A glutamate sits on a helix of today's target, with small alanines nearby and a short strand running alongside. The target is the Glu S.griseus protease inhibitor from flowering plants (Mesangiospermae), and our binder is a nanobody. Every gain, loss or lack of change you hear about is a computational estimate rather than a measurement, and so is every structure.

Here is the target: MYQTETTETDESASEGERRMASAYCPGKSSWPELVGEDGEVAAAKIEQEKPDVHAILIPEGTIITQELRCNRVRVWVDENGVVTAVPRVG

And here is the starting nanobody: QVQLVESGGGLVQPGGSLRLSCAASGFTFRDNYMTWVRQAPGKGPEWIAVIVKDFSFNRTDSTKGRFTISRDNAKNTLYLQMTSLKPEDTALYYCAKVERKNREIEYRGPGTQVTVSS

This is the structural model for those sequences.
């Protein structure tokens, strides 16, 4: 039985979208340094560094569409408003 | 009702300094997303600087290092400290409360005029 499903399905699809955004969207495309920060502060830091994007706070578990946008950064937050995933352009 | 009232503008010589104040009422001021914007005749509005919670930054490159946004939550007052003023800084300056979800100006004050001239 082939067992690559768990490592490939979720992370591969998400990585593919992130890689596509970085390939098509100019400039900085991810902010790993902001994981664990307050979400509103993180969004403001993103907009400071990249003024052509808007950063939006999205609660964990929110179902989102898969369209790619170069002017958007989704900032995933837990119930305390803390960043839980690397923010990325897309 | 939300009110924002700016003060501290006026006529100043090049190289001078001013501190603008924005008195806020009608909403919980602490931690809100606030900005200073300037509007010169014939030009579009420029967002000078923003402040959210304990973080702030300048958005207009030509004022970076010369203008500093800050606030005093105990006094419900937003500030813009302006130094090394230039004739190009002549504009109407207003403070604004920014709506977090869409990051657009939700409320603004009437503004205070700053005129930099010899």
């Amino acid at each position: 039985m082939y067992q690559t499903e768990t490592t490939e399905t979720d992370e591969s699809a998400s990585e593919g979208e992130r890689r596509m955004a970085s390939a098509y969207c100019p400039g900085k495309s991810s902010w790993p340094e902001l994981v664990g920060e307050d979400g509103e502060v993180a969004a403001a830091k993103i907009e400071q560094e990249k003024p052509d994007v808007h950063a939006i706070l999205i609660p964990e578990g929110t179902i989102i569409t898969q369209e790619l946008r170069c002017n958007r950064v989704r900032v995933w937050v837990d119930e305390n408003g803390v960043v839980t995933a690397v923010p990325r352009v897309g | 009702q939300v009110q924002l009232v700016e003060s501290g503008g006026g006529l100043v010589q090049p190289g001078g300094s001013l501190r603008l104040s924005c008195a806020a009422s009608g909403f919980t001021f602490r931690d809100n997303y606030m900005t200073w914007v300037r509007q010169a005749p014939g030009k579009g509005p420029e967002w000078i600087a923003v402040i959210v919670k304990d973080f702030s930054f300048n958005r207009t490159d030509s004022t970076k290092g010369r203008f500093t946004i800050s606030r005093d939550n105990a006094k419900n007052t937003l500030y813009l400290q302006m130094t090394s003023l230039k004739p190009e800084d002549t504009a109407l300056y207003y403070c604004a409360k920014v709506e977090r979800k869409n990051r657009e100006i939700e409320y603004r004050g009437p503004g205070t005029q700053v005129t930099v001239s010899s």

We number each chain sequentially, without an antibody scheme. Our glutamate is the target's Glu47, and its helix also carries Glu40, Val41, Ala44, Lys45 and Gln48. Asp38 lies in the preceding loop, and the strand runs from His54 to Pro59. The starting nanobody has no reliable placement on the target. Each variant is built on the best design so far and compared with it.

We begin in the binder's CDR2 loop with V52T+R59E, and predicted affinity decreases. A valine turns polar and a positive charge turns negative, but neither design settles into a dependable pose, so contacts cannot tell us why.

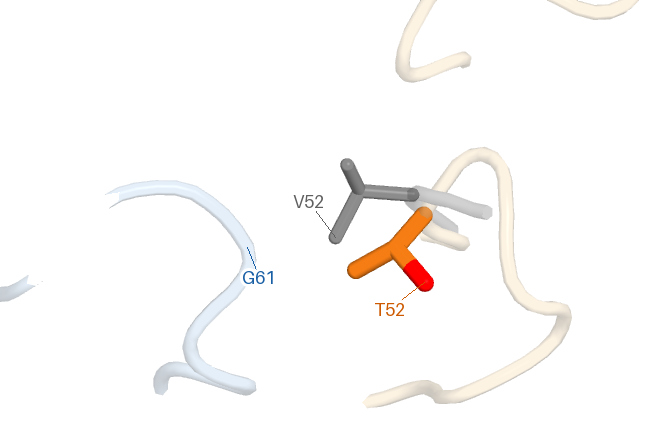
V52T is shown in an overlay near target Gly61, with the old side chain gray, the new one orange and the target's residues blue. Only one of the repeated predictions is pictured each time, with dashes for its possible hydrogen bonds; the discussion ignores those that don't recur across predictions.

K53G+F55I ranks lower than the start. CDR2 gives up a charged side chain and an aromatic ring, and the binding mode remains uncertain.

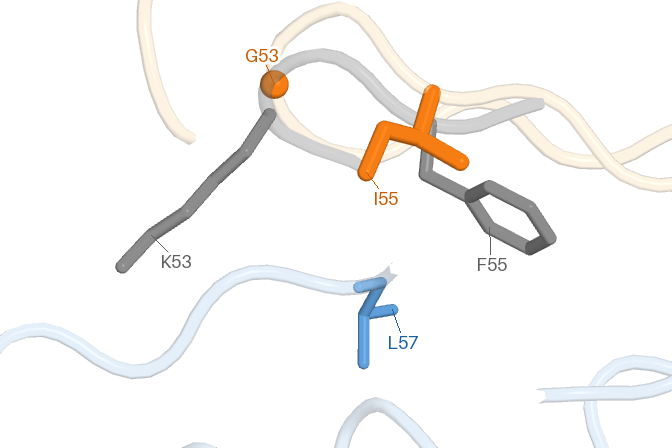
K53G+F55I is overlaid near target Leu57.

V52H+F57T is a poorer predicted binder. It puts polar residues in place of two hydrophobic ones in CDR2, again with no trustworthy interface to inspect.

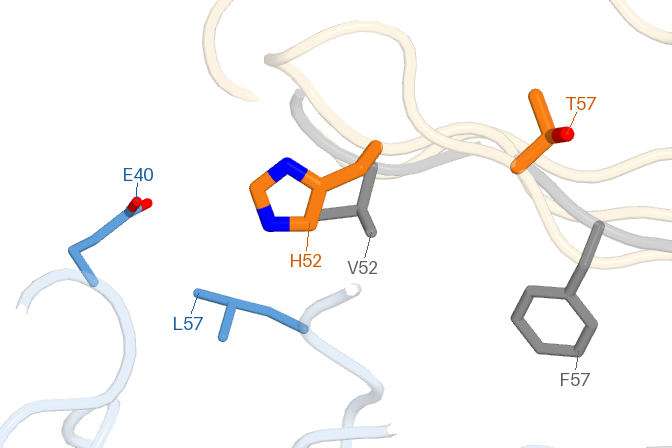
V52H+F57T is overlaid near target Glu40 and Leu57.

F55Y+F57L underperforms in silico. These CDR2 changes are milder, an added hydroxyl and a ring traded for a branched chain, and the uncertain pose leaves the result unexplained.

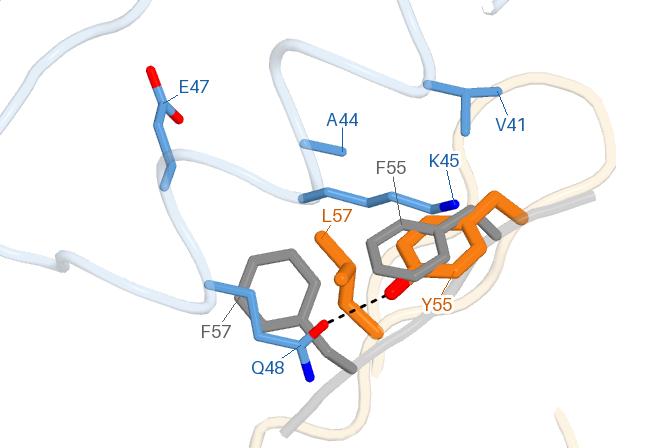
F55Y+F57L appears with target Val41, Ala44, Lys45, Glu47 and Gln48.

F55L+R103S is expected to reduce affinity. Here the loss of a CDR2 ring comes with a shorter, uncharged residue in CDR3, and the nanobody still finds no clear position.

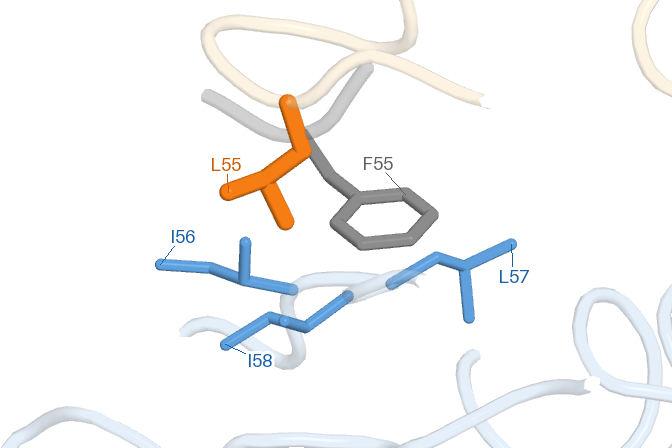
F55L is overlaid near target Ile56, Leu57 and Ile58.

F55L+R103W ranks lower. A bulky residue at binder position 103 leaves the pose unresolved, as the small one does. Both variants share F55L, so we cannot judge position 103 alone.

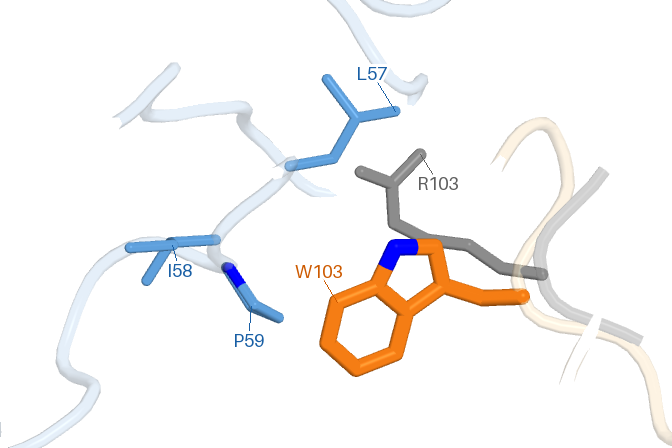
R103W is overlaid near target Leu57, Ile58 and Pro59.

With F55D+F57H+R100N, predicted affinity decreases. Both CDR2 phenylalanines become polar and CDR3 loses a charge. There are no reliable contacts to interpret, and we keep the starting design.

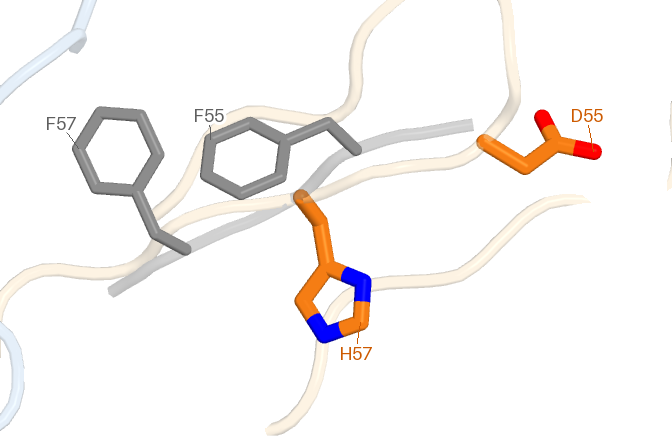
F55D+F57H is shown in an overlay, with no target residue close enough to draw.

K101Y+R103N outperforms the start in silico and becomes the best design so far. Now we have a credible pose. The binder's Tyr101 rests against target Leu57 and Pro59, a natural surface for a ring, while its Asn103 hydrogen-bonds to target Glu47 and His54. Among the unchanged binder residues, Arg100 forms a salt bridge with target Glu40 and leans on target Leu57, and Phe57 covers target Ala44, Glu47 and Gln48. Either mutation could be helping CDR3 settle, and we cannot divide the credit.

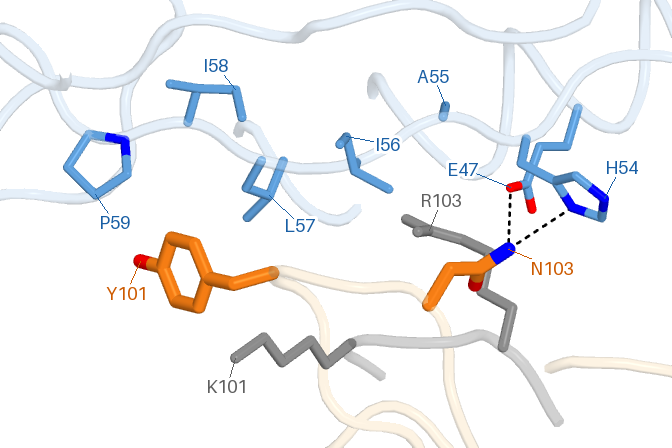
K101Y+R103N appears with target Glu47 and His54 through Pro59.

R100L+Y101R ranks far lower, and the pose is no longer dependable. Leucine cannot replace the salt bridge from binder Arg100 to target Glu40, and the tyrosine ring leaves the target's strand. Either loss could contribute.

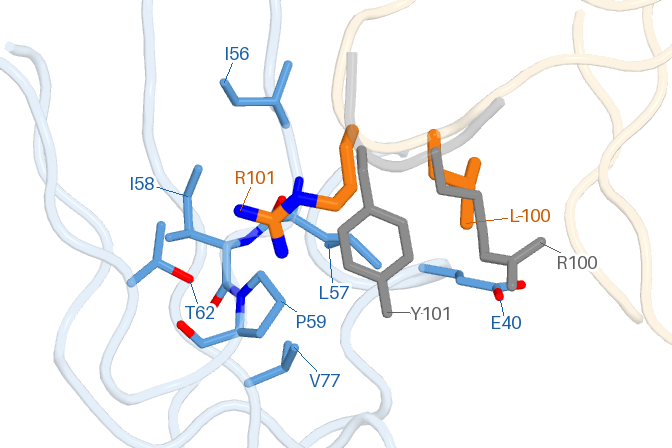
R100L+Y101R is overlaid near target Glu40, Leu57 and Pro59.

F57L+R100V+Y101L is a much poorer predicted binder, with no clear placement. Aliphatic side chains replace the binder's ring on the helix, its ring on the strand and its charge facing target Glu40. Hydrophobicity alone seems an inadequate substitute.

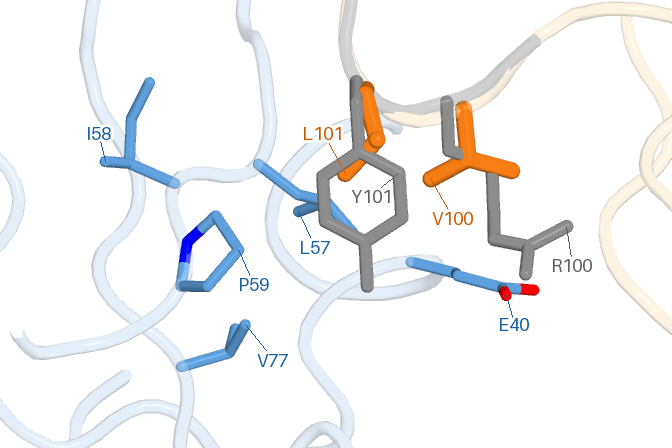
R100V+Y101L is overlaid near target Glu40, Leu57 and Pro59.

F29V+F57Y+Y101R is expected to enhance affinity, and we carry all three mutations forward. Binder position 29, in CDR1, makes no lasting target contact before or after. The binder's Tyr57 stays against target Ala44 and Gln48, though no longer Glu47, and its Arg101 only grazes the strand.

The interesting change is at binder Arg100, which is not mutated. Its salt bridge moves from target Glu40 to Glu47, and it gains a hydrogen bond to the backbone of target Ala55, while binder Asn103 lets go of Glu47. Linking helix and strand through one side chain may explain the gain, although no single mutation is isolated. Notice that Y101R is tolerated here, which points to R100L as the likelier problem in their earlier pairing.

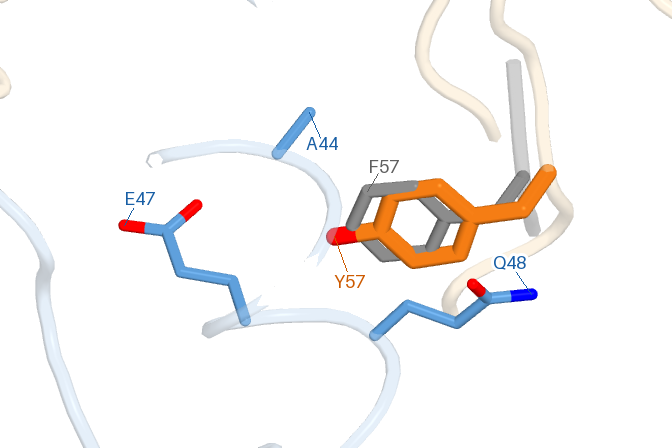
F57Y appears with target Ala44, Glu47 and Gln48.

Y33R+R100K underperforms in silico. In CDR1, binder Tyr33 lies on target Ala44 and hydrogen-bonds to Glu47; arginine trades that for a salt bridge to the same glutamate, which binder Asn103 also contacts again. The binder's Lys100 pairs with target Glu40 instead, and the hydrogen bonds from position 100 to the backbone of target Ala55 and Leu57 disappear. Perhaps Arg33 competes for Glu47 and displaces the lysine.

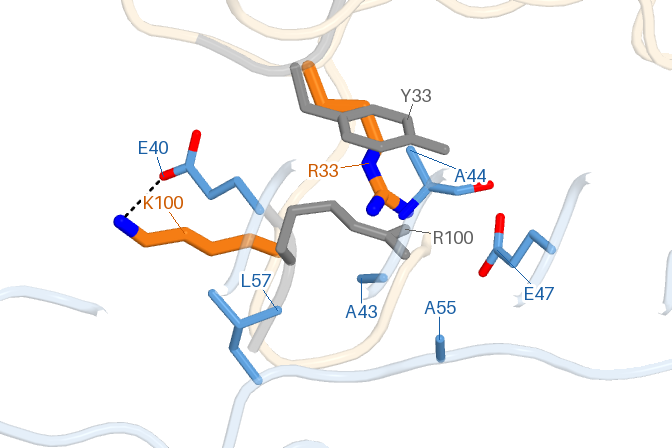
Y33R+R100K appears with target Glu40, Ala44, Glu47, Ala55 and Leu57.

With R100V+R101Y+N103Y, predicted affinity decreases sharply and the placement becomes uncertain. Valine at binder position 100 has neither the reach nor the charge to pair with target Glu47, and the asparagine that bonds to target His54 is gone. Restoring the binder's Tyr101 does not compensate.

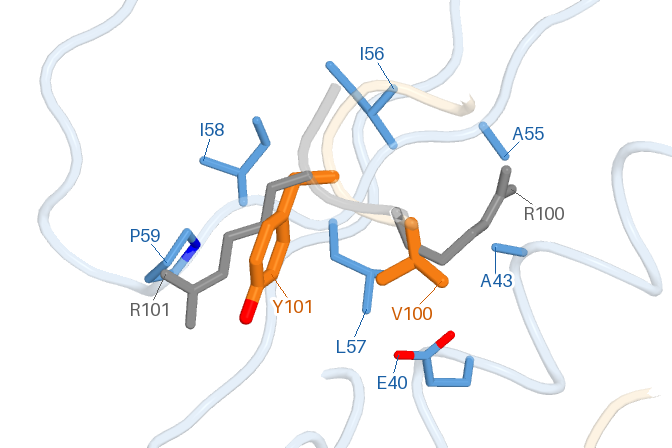
R100V+R101Y is overlaid near target Glu40, Ala55, Leu57 and Pro59.

Y57S+R100K+R101Y ranks lower. The binder's small Ser57 still touches target Gln48 but leaves Ala44. Its Lys100 stays against target Glu40 and Leu57, without the Glu47 salt bridge or the hydrogen bonds to the strand. Binder Tyr101 regains its packing on the strand and binder Arg59 meets target Glu47, but these apparently do not make up the loss.

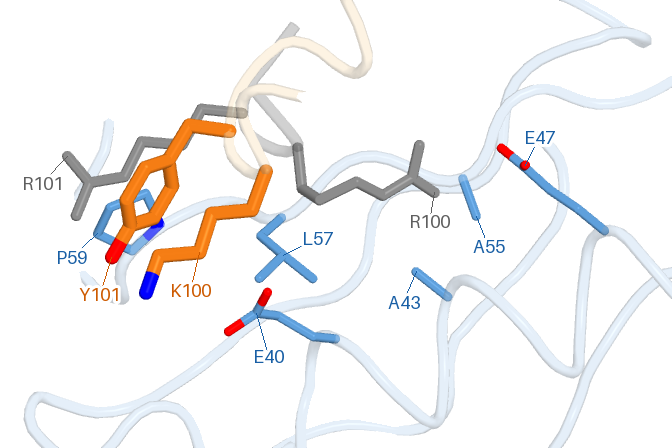
R100K+R101Y appears with target Glu40, Glu47, Ala55, Leu57 and Pro59.

Y33N+R100S is expected to reduce affinity greatly, and no convincing pose remains. Both new binder side chains can form hydrogen bonds, but they are probably too short to reach target Glu47 as tyrosine and arginine do, and serine brings no charge.

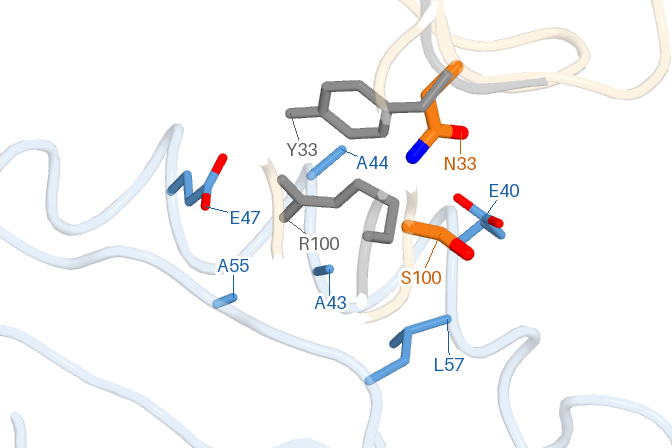
Y33N+R100S is overlaid near target Glu40, Ala44, Glu47 and Ala55.

R100K+R101K is a far better predicted binder and becomes the best design so far. This time binder Lys100 keeps everything arginine offers: packing against target Glu40 and Leu57, the salt bridge to Glu47, the hydrogen bond to the Ala55 backbone and a main-chain pairing with Leu57. Binder Lys101, a return to the starting residue, only brushes the strand, and binder Tyr33 adds packing against target Glu40.

Such similar contacts do not really explain so large a gain, though the slimmer lysine may fit better between helix and strand. The earlier R100K variants also replace binder Tyr33 or Tyr57, so lysine may need those tyrosines in place. We cannot separate its effect from that of R101K.

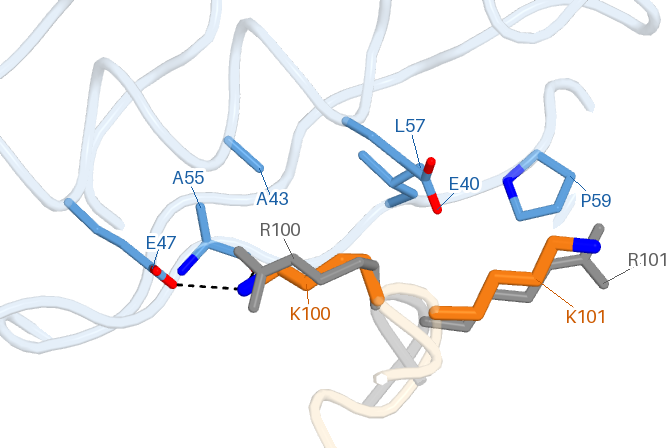
R100K+R101K appears with target Glu40, Glu47, Ala55, Leu57 and Pro59.

Y57N+K100N underperforms badly in silico and has no settled pose. The binder loses both its ring over target Ala44, Glu47 and Gln48 and the lysine that pairs with Glu47. Short, neutral asparagine seems unlikely to fill either role.

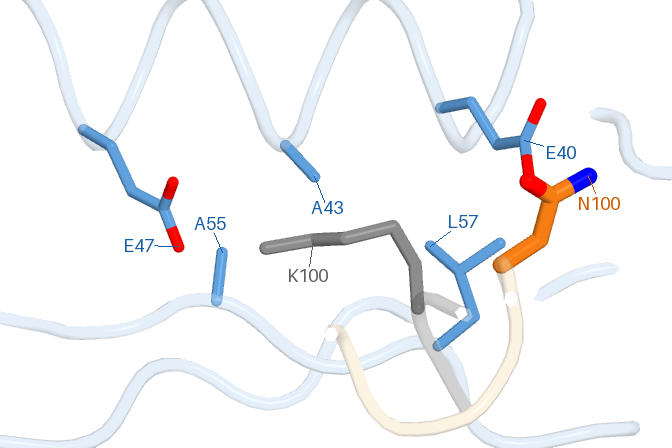
K100N is overlaid near target Glu40, Glu47, Ala55 and Leu57.

V50I+V52Y+K53V ranks much lower, with its binding mode in doubt. Before the change, binder Val50 hardly reaches target Ala44, Val52 fits against target Glu40 and Val41, and Lys53 forms a salt bridge with target Asp38. Tyrosine may crowd the helix, and valine cannot keep that salt bridge, but their effects are not separated.

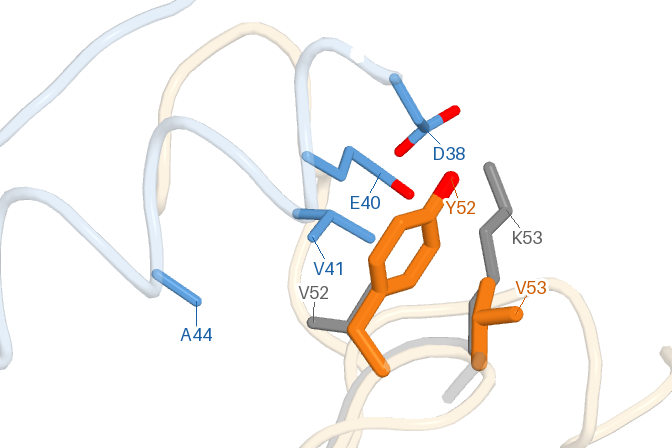
V52Y+K53V is overlaid near target Asp38, Glu40, Val41 and Ala44.

With R30K+Y57R, predicted affinity decreases steeply and the pose becomes unreliable. Binder Arg30 has no persistent target contact and its replacement is conservative, so suspicion falls on the loss of Tyr57. Even beside target Glu47, a flat ring seems to serve better here than a positive charge.

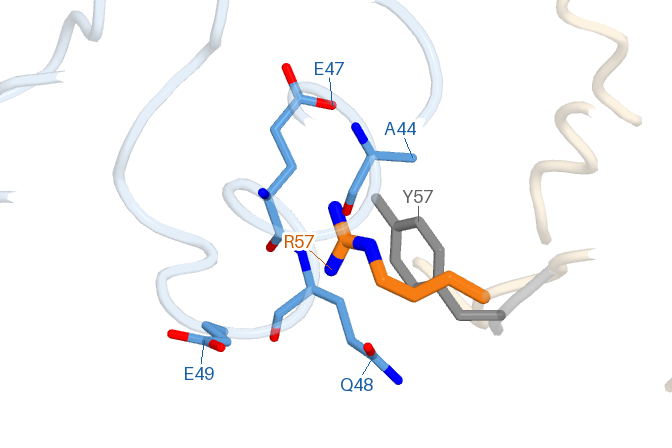
Y57R is overlaid near target Ala44, Glu47, Gln48 and Glu49.

The best design overall is therefore the one reached through R100K+R101K. It differs from the start by F29V+F57Y+R100K+R103N, ranks far higher and has a confidently predicted interface.

Here is its sequence: QVQLVESGGGLVQPGGSLRLSCAASGFTVRDNYMTWVRQAPGKGPEWIAVIVKDFSYNRTDSTKGRFTISRDNAKNTLYLQMTSLKPEDTALYYCAKVEKKNNEIEYRGPGTQVTVSS

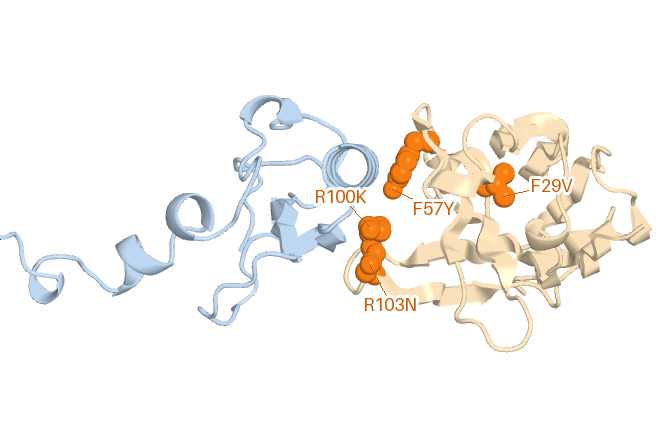
The whole final complex has the target in pale blue, the binder in pale orange and the side chains that differ from the start as orange spheres.

So what does this target want? The predictions favor a binder that surrounds target Glu47 with positive charge and hydrogen-bond donors. Binder position 100 appears central and calls for a long, basic side chain, lysine in the best design, that pairs with Glu47 and bonds to the target's strand. Binder Arg59 also pairs with Glu47, and binder Lys53 with target Asp38. Along the helix, the predictions favor rings at binder Tyr33, Phe55 and Tyr57, gathered around the small target Ala44, with a compact binder Val52 against target Glu40 and Val41. Binder position 101 need not pack tightly, and the separate value of binder Val29 and Asn103 remains unknown.

Since the mutations always come in groups, these preferences are inferences. With that caution, the predictions argue against short or uncharged residues at binder position 100, against removing the rings at 33 or 57 even for an arginine, and against combining bulk at 52 with a loss of charge at 53.